Swaps in a minibinder against a conserved domain protein from Methylococcus

The binder covers an exposed strand of this Methylococcus conserved domain protein, along with the neighboring sheet and a nearby arginine. An 82-residue minibinder, it pairs its first strand with the target's and lays its first helix over the sheet. All structures and binding effects here are inferred by computation, and none is an experimental observation.

Target sequence: MIAGTACPQAAKPFLLACMTVGLWPAAAEAAGLADQLQGLATESGFAIEGLERLSDEPARRAEGSVKDRLQTLLQGYNYVLAESRPGNIERLVITGIARSGGRPPPSSTIPTLRVGAHHQVEALLVGPNGVPQTVSVLVDTGASTVVLPTSMITSLGFDAATLSAGVSQTASGRVHTKTGVLPSVTVGPASAENVAVSFIADKRLNGAMLLGMSFLNRFRVTIDDEHNEIVLLAK

Starting binder: MAVFRYEIRSDGFTVILERAGDDPRKWDVYMYPPDGRPNPWFLEIDVPSPAQLEAFAEELAELLEDSDMPLELLEPRLRELA

Modelled complex:
């Protein structure tokens, strides 16, 4: 039984039943983004190519004109849109997945500098103020979080009053800290969101900053002492 | 219906190809880079046919992918494609 065609013409009880049946599986009807785009193309009468280039993604919520809906549905993708009049679509060609600017190297291998027993890498940190900062960090599987000096709280845009008291495990032992969450941490091609960070008094760090398990656990990590490299592969 | 405009979205670039007038071979190109530049880069092109224009639009989309290049260095490449 196709509920959609029967429900709209039904008597008043069916309106209430349609509302109570509003928990029917909309996700099952919208099998995915590709099906959603094909459905829009069929509904609006435009040609569509390149659906095979989409990631396997769920359907997206999109409203407005056909062009508004396409812009929402195609976020993260590259495409060419052909129009016969403003907003009248003739053809859509999806050309690929959009890439971020400033593309990292194609290899997941990250060269390191040896500092004592540790590997040093560059990390790009984004705090609440959205301003990227590059820092040199020591890869430290013994640290529970990213560890930064307290002096970086304000430069990253944290409100010190909103940070929590915490405890961090470092190479030098357990240390009482102020803790928060970094919106983004990037090391070479590897990036993670919402990374736990601990701030420790600058004098206790003696210039060291640590890349700990709150970041590293997001990846399969290989440390190559012989070639001064690390490999970070998404899980 | 005859196409009068192509909109290309490629890695933060927006490029508009639009008929310049009654001659179907003459097109205007507006390129809006991701860097927030206030005015588009503008170029006029002649294109022999609708099929070649569509192929040009797709080639342009590929050229713009992963581009770190300033728009001024992209102009000769764009003119070569036209």
């Amino acid at each position: 039984m196709i509920a959609g065609t029967a429900c709209p013409q039904a008597a008043k009880p069916f309106l209430l039943a349609c509302m109570t049946v509003g928990l029917w599986p909309a996700a099952a009807e919208a099998a995915g983004l590709a099906d959603q785009l094909q459905g829009l193309a069929t509904e609006s009468g435009f040609a569509i190519e390149g659906l095979e280039r989409l990631s396997d993604e769920p359907a997206r919520r999109a409203e407005g004109s056909v062009k508004d809906r396409l812009q929402t549905l195609l976020q993260g993708y590259n495409y060419v849109l052909a129009e016969s009049r403003p907003g009248n679509i003739e053809r859509l060609v999806i050309t690929g997945i959009a890439r971020s600017g400033g593309r990292p190297p194609p290899s997941s291998t990250i060269p390191t500098l040896r500092v004592g027993a540790h590997h040093q890498v560059e990390a790009l940190l984004v705090g609440p103020n959205g301003v990227p900062q590059t820092v040199s960090v020591l890869v430290d599987t013994g640290a529970s979080t990213v560890v930064l000096p307290t002096s970086m709280i304000t430069s990253l845009g944290f409100d010190a009053a909103t940070l929590s008291a915490g405890v961090s495990q470092t190479a030098s032992g357990r240390v009482h800290t102020k803790t928060g969450v970094l919106p983004s941490v990037t090391v070479g091609p590897a990036s993670a969101e919402n990374v736990a960070v601990s701030f420790i008094a600058d004098k206790r760090l003696n210039g060291a900053m640590l890349l700990g398990m709150s970041f590293l656990n997001r990846f399969r990590v290989t440390i190559d002492d012989e070639h001064n490299e690390i490999v970070l592969l998404a899980k | 219906m005859a196409v009068f405009r192509y909109e290309i979205r490629s890695d933060g670039f927006t490029v508009i190809l639009e008929r310049a007038g009654d001659d179907p071979r003459k097109w205007d190109v507006y390129m809006y880079p991701p860097d927030g530049r206030p005015n588009p880069w503008f170029l006029e092109i002649d294109v022999p046919s609708p099929a070649q224009l569509e192929a040009f639009a797709e080639e342009l989309a590929e050229l713009l992918e992963d581009s770190d290049m300033p728009l001024e260095l992209l102009e000769p490449r764009l003119r070569e494609l036209a």

Each mutant is compared with the template, the best design up to that point. Swaps always refer to binder residues.

The first mutant combines S10T and E65A. Binder Ser10 grazes target Asn78, to which helix residue Glu65 hydrogen-bonds. Predicted binding is essentially unchanged, and the template stays. Thr10 rests against Asn78, but Ala65 loses the hydrogen bond and binder Asp66 loses its salt bridge to target Arg99. Gain and loss may cancel.

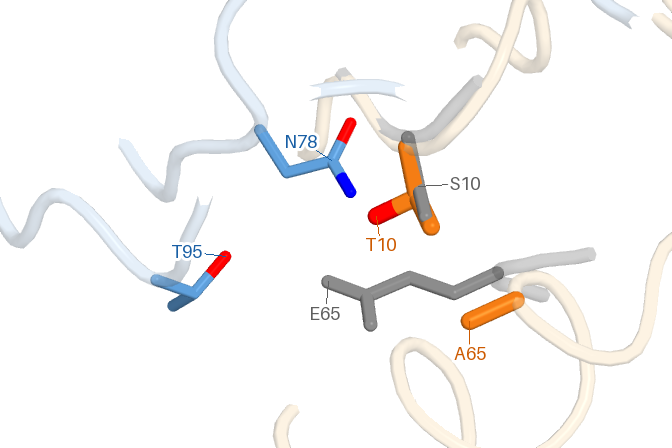
E65A and S10T near target Asn78 and Thr95, with old side chains gray, new ones orange and target residues blue. Only one of the repeated predictions is pictured each time, with dashes for its possible hydrogen bonds; the text goes by what most predictions agree on, which may be fewer bonds.

M1A and F4Q alter the binder's N-terminal end, where Met1 touches target Ser84 and Arg85, and Phe4 lies along Glu83 to Pro86. The pair is predicted to be tolerated, without gain. The binder shifts and both side chains lose contact, but Gln4 keeps the backbone hydrogen bond to target Glu83, which may matter more than the ring.

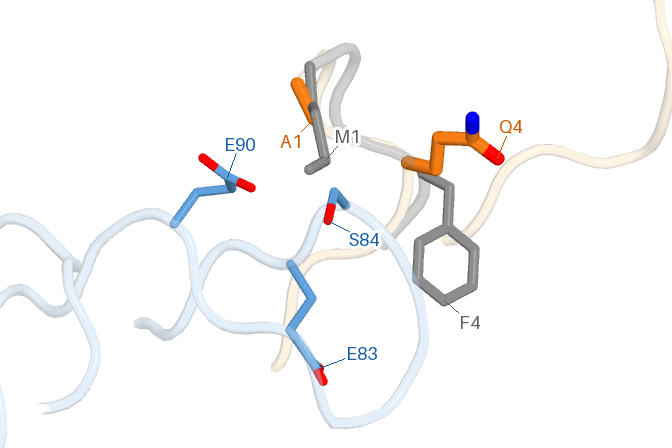
F4Q and M1A with target Glu83, Ser84 and Glu90.

Next come E7D, D11T and A61D. In the binder's first strand, Glu7 forms a salt bridge with target Lys67. Just past that strand, Asp11 hydrogen-bonds to target Asn78 and the Arg99 backbone, while helix residue Ala61 skims Val80 and Thr95. The predicted effect is strongly negative, and no reliable binding arrangement emerges. A shorter acid at 7, altered hydrogen bonding at 11 or a charge beside target Val80 could each be responsible.

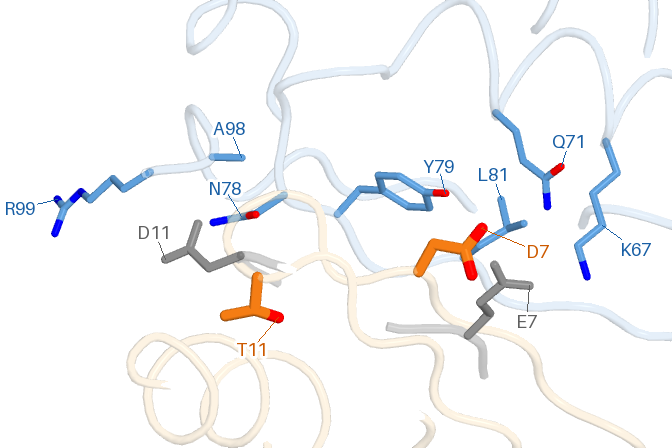
E7D and D11T with target Lys67, Gln71, Asn78, Tyr79, Leu81, Ala98 and Arg99.

Another mutant carries M1N, S10A and E65K, replacing the methionine beside target Ser84 and Arg85 and two neighbors of target Asn78. It is computed to be about neutral and is set aside. In a shifted pose, Asn1 hydrogen-bonds to target Glu90, Lys65 bonds to the Thr95 backbone, and Ala10 still brushes Asn78. Position 65 apparently accepts either charge, perhaps because it can change partners.

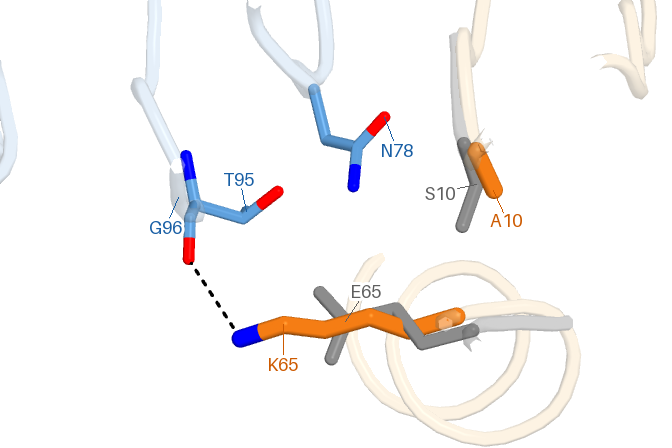
E65K and S10A with target Asn78, Thr95 and Gly96.

E7K reverses the charge facing target Lys67, and E58A removes a helix side chain in faint contact with target Val80 and Val93. This mutant underperforms in silico. Lys7 keeps the backbone bond to target Leu81 but loses the salt bridge, Ala58 makes no lasting contact, and binder Asp66 loses its pairing with target Arg99. Placing lysine near lysine is the likelier cause, although the swaps are not separated.

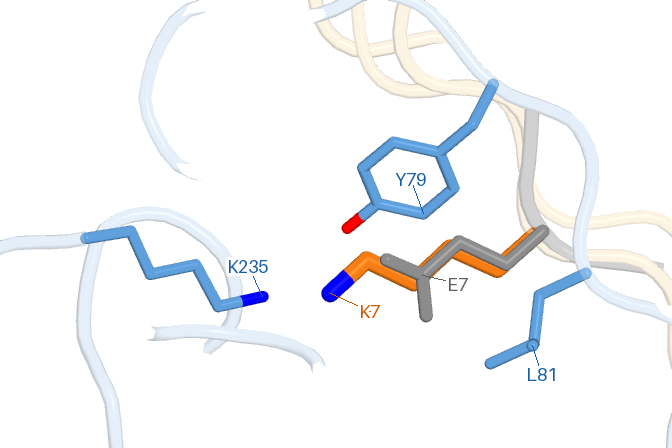
E7K with target Tyr79, Leu81 and Lys235.

M1G strips the side chain beside target Ser84 and Arg85, while A57V enlarges a helix residue that only just reaches target Val80. Predicted binding is improved, and this mutant becomes the template. As the binder resettles, the Gly1 backbone hydrogen-bonds to target Glu90 and Val57 sits against Val80. A snugger hydrophobic fit is a plausible reason, but either swap may contribute.

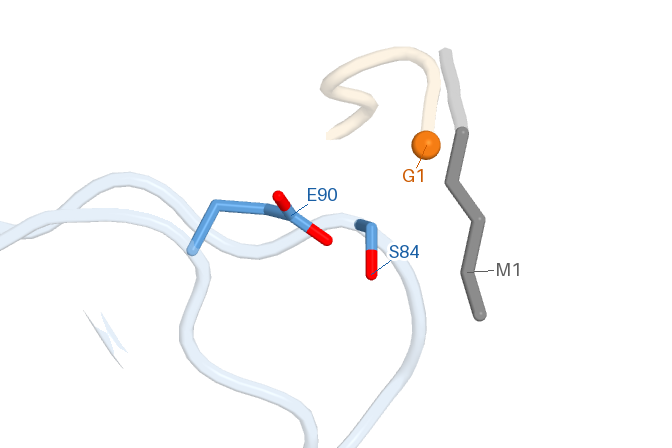
M1G with target Ser84 and Glu90.

F4M, E65Q and L78V follow. Binder Phe4 lies along target Glu83 to Pro86, Glu65 now hydrogen-bonds to target Asn78 and Thr95, and binder Leu78, in the second helix, is off the interface. The combination outperforms the template in silico, so all three swaps are carried forward. Met4 keeps the backbone pairing, binder Arg5 gains contact with target Pro86, and Val78 stays clear of the target. Gln65 nestles against both polar partners and adds a bond to the Thr95 backbone. Its amide can donate as well as accept hydrogen bonds, which may help, though the gain belongs to the set.

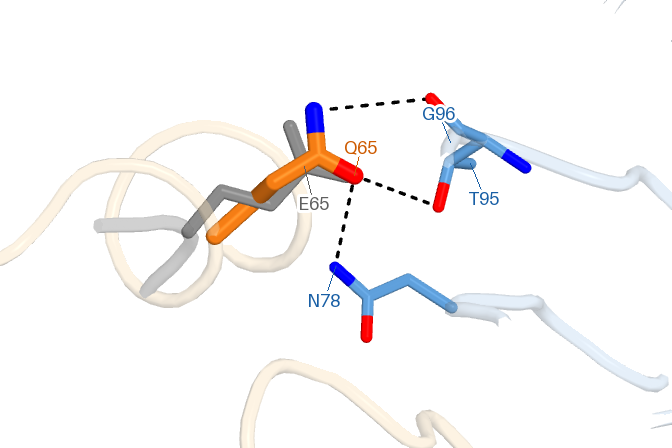
E65Q with target Asn78, Thr95 and Gly96.

R9Q, P40R and S67P involve a strand arginine lying against target Tyr79, a loop proline away from the interface, and a loop serine whose backbone bonds to target Arg99. Predicted binding is about the same, so none is kept. Gln9 preserves the backbone pairing and contact with Tyr79, suggesting that the charge is dispensable. Arg40 finds no partner, Pro67 loses the bond to Arg99, and binder Gln65 loses its bond to the target Thr95 backbone.

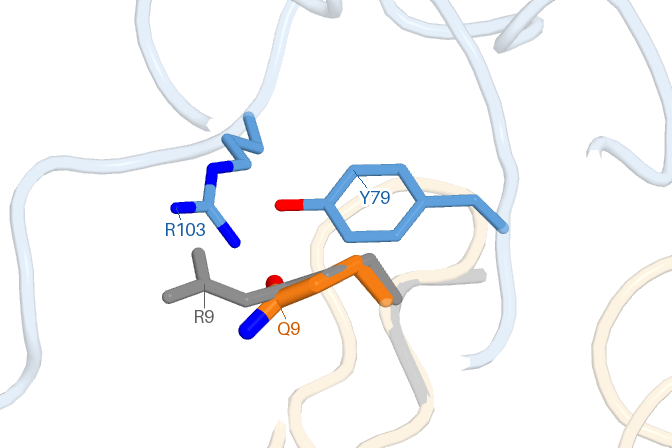
R9Q with target Tyr79 and Arg103.

S67P returns with A2P, again replacing the serine bonded to target Arg99, plus an alanine that grazes target Glu83 and Ser84. The predicted effect is neutral, leaving the template in place. Pro2 remains peripheral and Pro67 leans on Arg99. Binder Gln65 no longer hydrogen-bonds to target Thr95, so those bonds appear not to be essential.

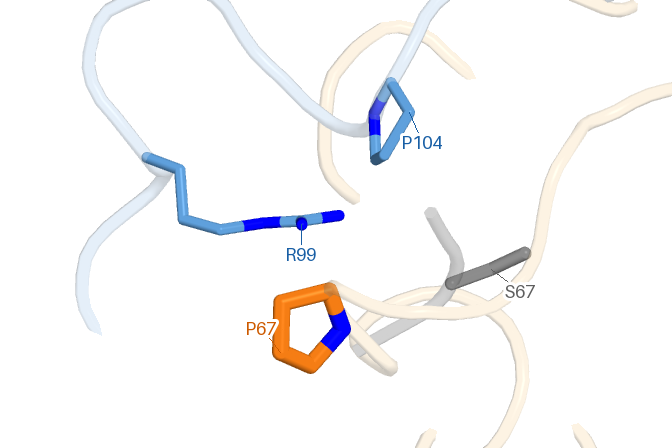
S67P with target Arg99 and Pro104.

R9Q, at the residue against target Tyr79, is then joined by E18T and D46F, on binder strands that do not engage the target. These swaps are predicted to be tolerated but bring no advantage. Gln9 again holds Tyr79, while Thr18 and Phe46 stay out of contact. Binder Gln65 loosens its hold on target Asn78 and Thr95 at no evident cost.

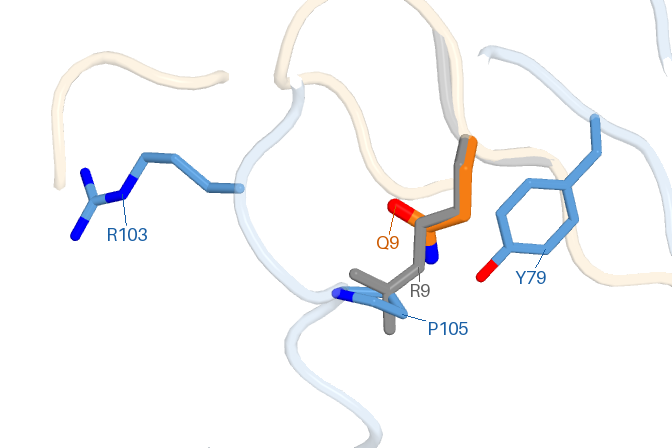
R9Q with target Tyr79, Arg103 and Pro105.

S10D, D11P and Q65E change three binder residues around target Asn78: Ser10 brushes it, Asp11 bonds to it and to the Arg99 backbone, and Gln65 links it with Thr95. The mutant is computed to be highly unfavorable. Pro11 merely touches target Ala98, and the hydrogen bonds of Asp11 are gone. Asp10 makes only glancing contacts, while Glu65 still bonds to Asn78 and Thr95. Since earlier templates carry Glu65, suspicion falls mainly on the proline, which has neither a backbone NH nor a polar side chain.

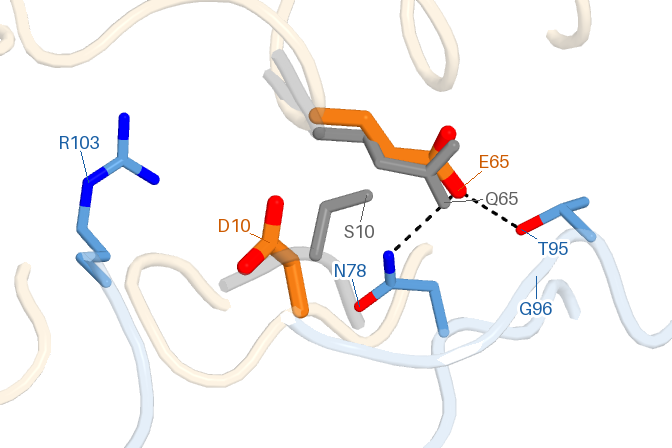
Q65E and S10D with target Asn78, Thr95, Gly96 and Arg103.

M4Y, V57L and M69Y replace the methionine against target Ser84, the valine against target Val80, and a loop residue outside the interface. Predicted binding is reduced. Tyr4 spreads along target Glu83 to Pro86, but Leu57 loses Val80 and Tyr69 adds no contact. Binder Glu54 also parts from target Arg91, and Gln65 loses its bond to target Asn78. Leucine may fit poorly where valine sits well, displacing the helix.

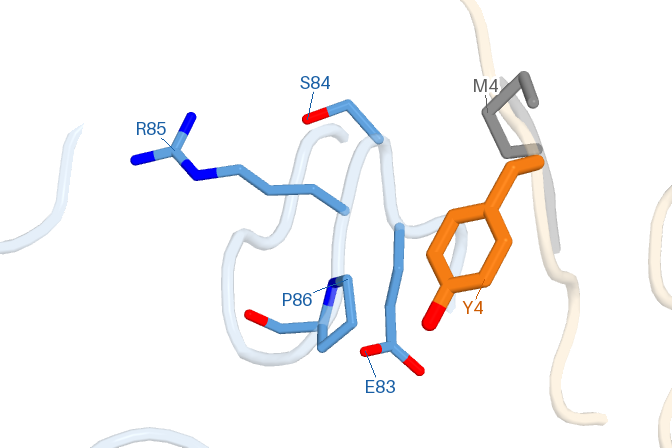
M4Y with target Glu83, Ser84, Arg85 and Pro86.

V3I extends a side chain touching target Ala82 and Glu90, and R37P alters a loop residue with no regular partner. Predicted binding is effectively unchanged, and the template is retained. Ile3 also reaches target Glu83, and binder Tyr30 and Pro38 meet target Asn206 and His118, respectively. Gln65 loses some contact, possibly offsetting these additions.

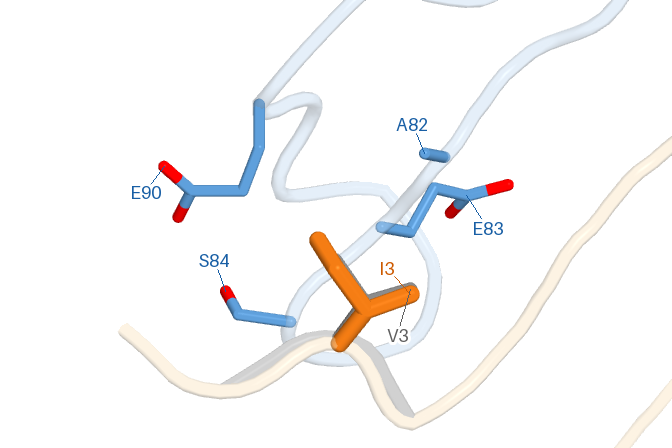
V3I with target Ala82, Glu83, Ser84 and Glu90.

M4F, I8F and D11L act on the binder's first strand and the loop after it. Met4 pairs with target Glu83, Ile8 rests on Val80, and Asp11 bonds to Asn78 and Arg99. The set is predicted to be severely damaging, with no credible complex modelled. Phe4 is accommodated in earlier templates, so the likelier causes are crowding by Phe8 or the inability of a leucine side chain to hydrogen-bond.

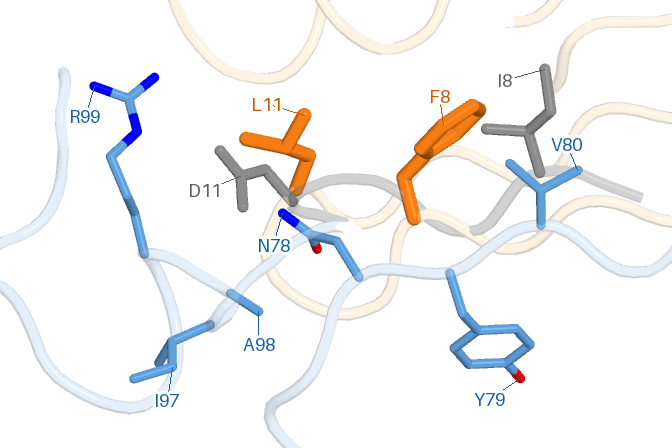
D11L and I8F with target Asn78, Tyr79, Val80, Ile97, Ala98 and Arg99.

V3I, beside target Ala82 and Glu90, reappears with G12R, at a loop glycine that has no lasting target contact. The predicted effect is negative. Ile3 makes the same contacts as in its earlier mutant and Arg12 makes none, but binder Asp11 and Gln65 each lose a hydrogen bond to target Asn78. Because V3I is tolerated in that earlier pairing, the glycine may be needed to shape the turn that positions Asp11.

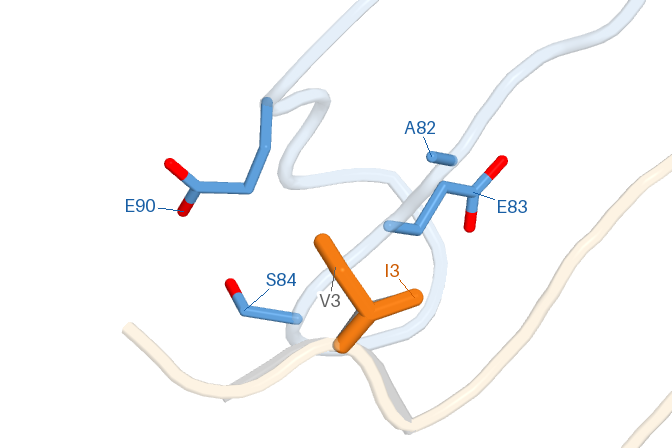
V3I with target Ala82, Glu83, Ser84 and Glu90.

V3R and R5N replace the valine against target Ala82 and Glu90, and the strand arginine that forms a salt bridge with target Glu83 and touches Pro86. The pair is computed to be unfavorable. Arg3 makes only weak contacts and Asn5 keeps just its backbone bond. Binder Met4 loses its pairing with Glu83, and Gln65 leaves target Asn78. Losing both nonpolar contact and a charge pair probably loosens this end of the strand.

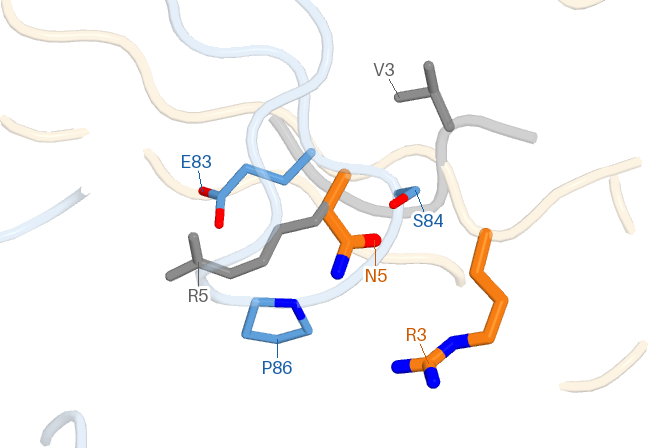
R5N and V3R with target Glu83, Ser84 and Pro86.

The best design overall carries M1G, F4M, A57V, E65Q and L78V. It far outperforms the starting binder in silico, and its interface is predicted with confidence.

Final binder: GAVMRYEIRSDGFTVILERAGDDPRKWDVYMYPPDGRPNPWFLEIDVPSPAQLEAFVEELAELLQDSDMPLELLEPRVRELA

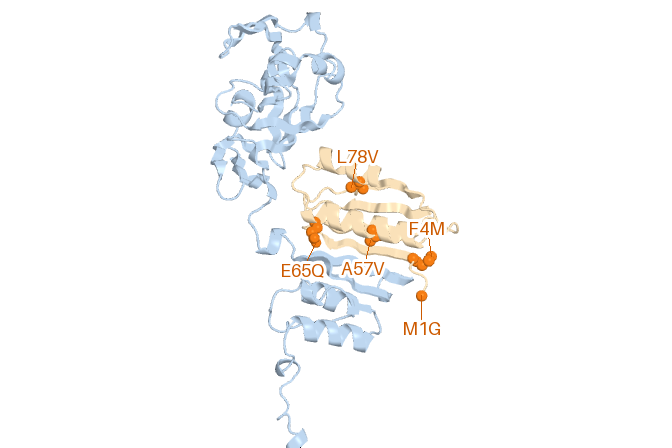
The final complex, with the target pale blue, the binder pale orange and side chains that differ from the start as orange spheres.

The predictions favor a binder strand whose residues 4, 5, 7 and 9 pair with the backbone of target Glu83, Leu81 and Tyr79. They favor complementary charges too: Arg5 for target Glu83, Glu7 for Lys67 and Glu54 for Arg91. Moderate, branched hydrophobic side chains suit the center, with binder Ile8 and Val57 on target Val80, and Val3 by Ala82. At the polar end, they favor Asp11 bonded to target Asn78 and Arg99, followed by Gly12, with Gln65 spanning target Asn78 and Thr95. Binder positions 1, 4, 9, 65 and 67 accept some variety.

Above all, the predictions argue against replacing Asp11, since every mutant that does so fares far worse, though always alongside other swaps. With the same caveat, they discourage a positive charge at 7, extra bulk at 8 or 57, and arginine at 3 or 12.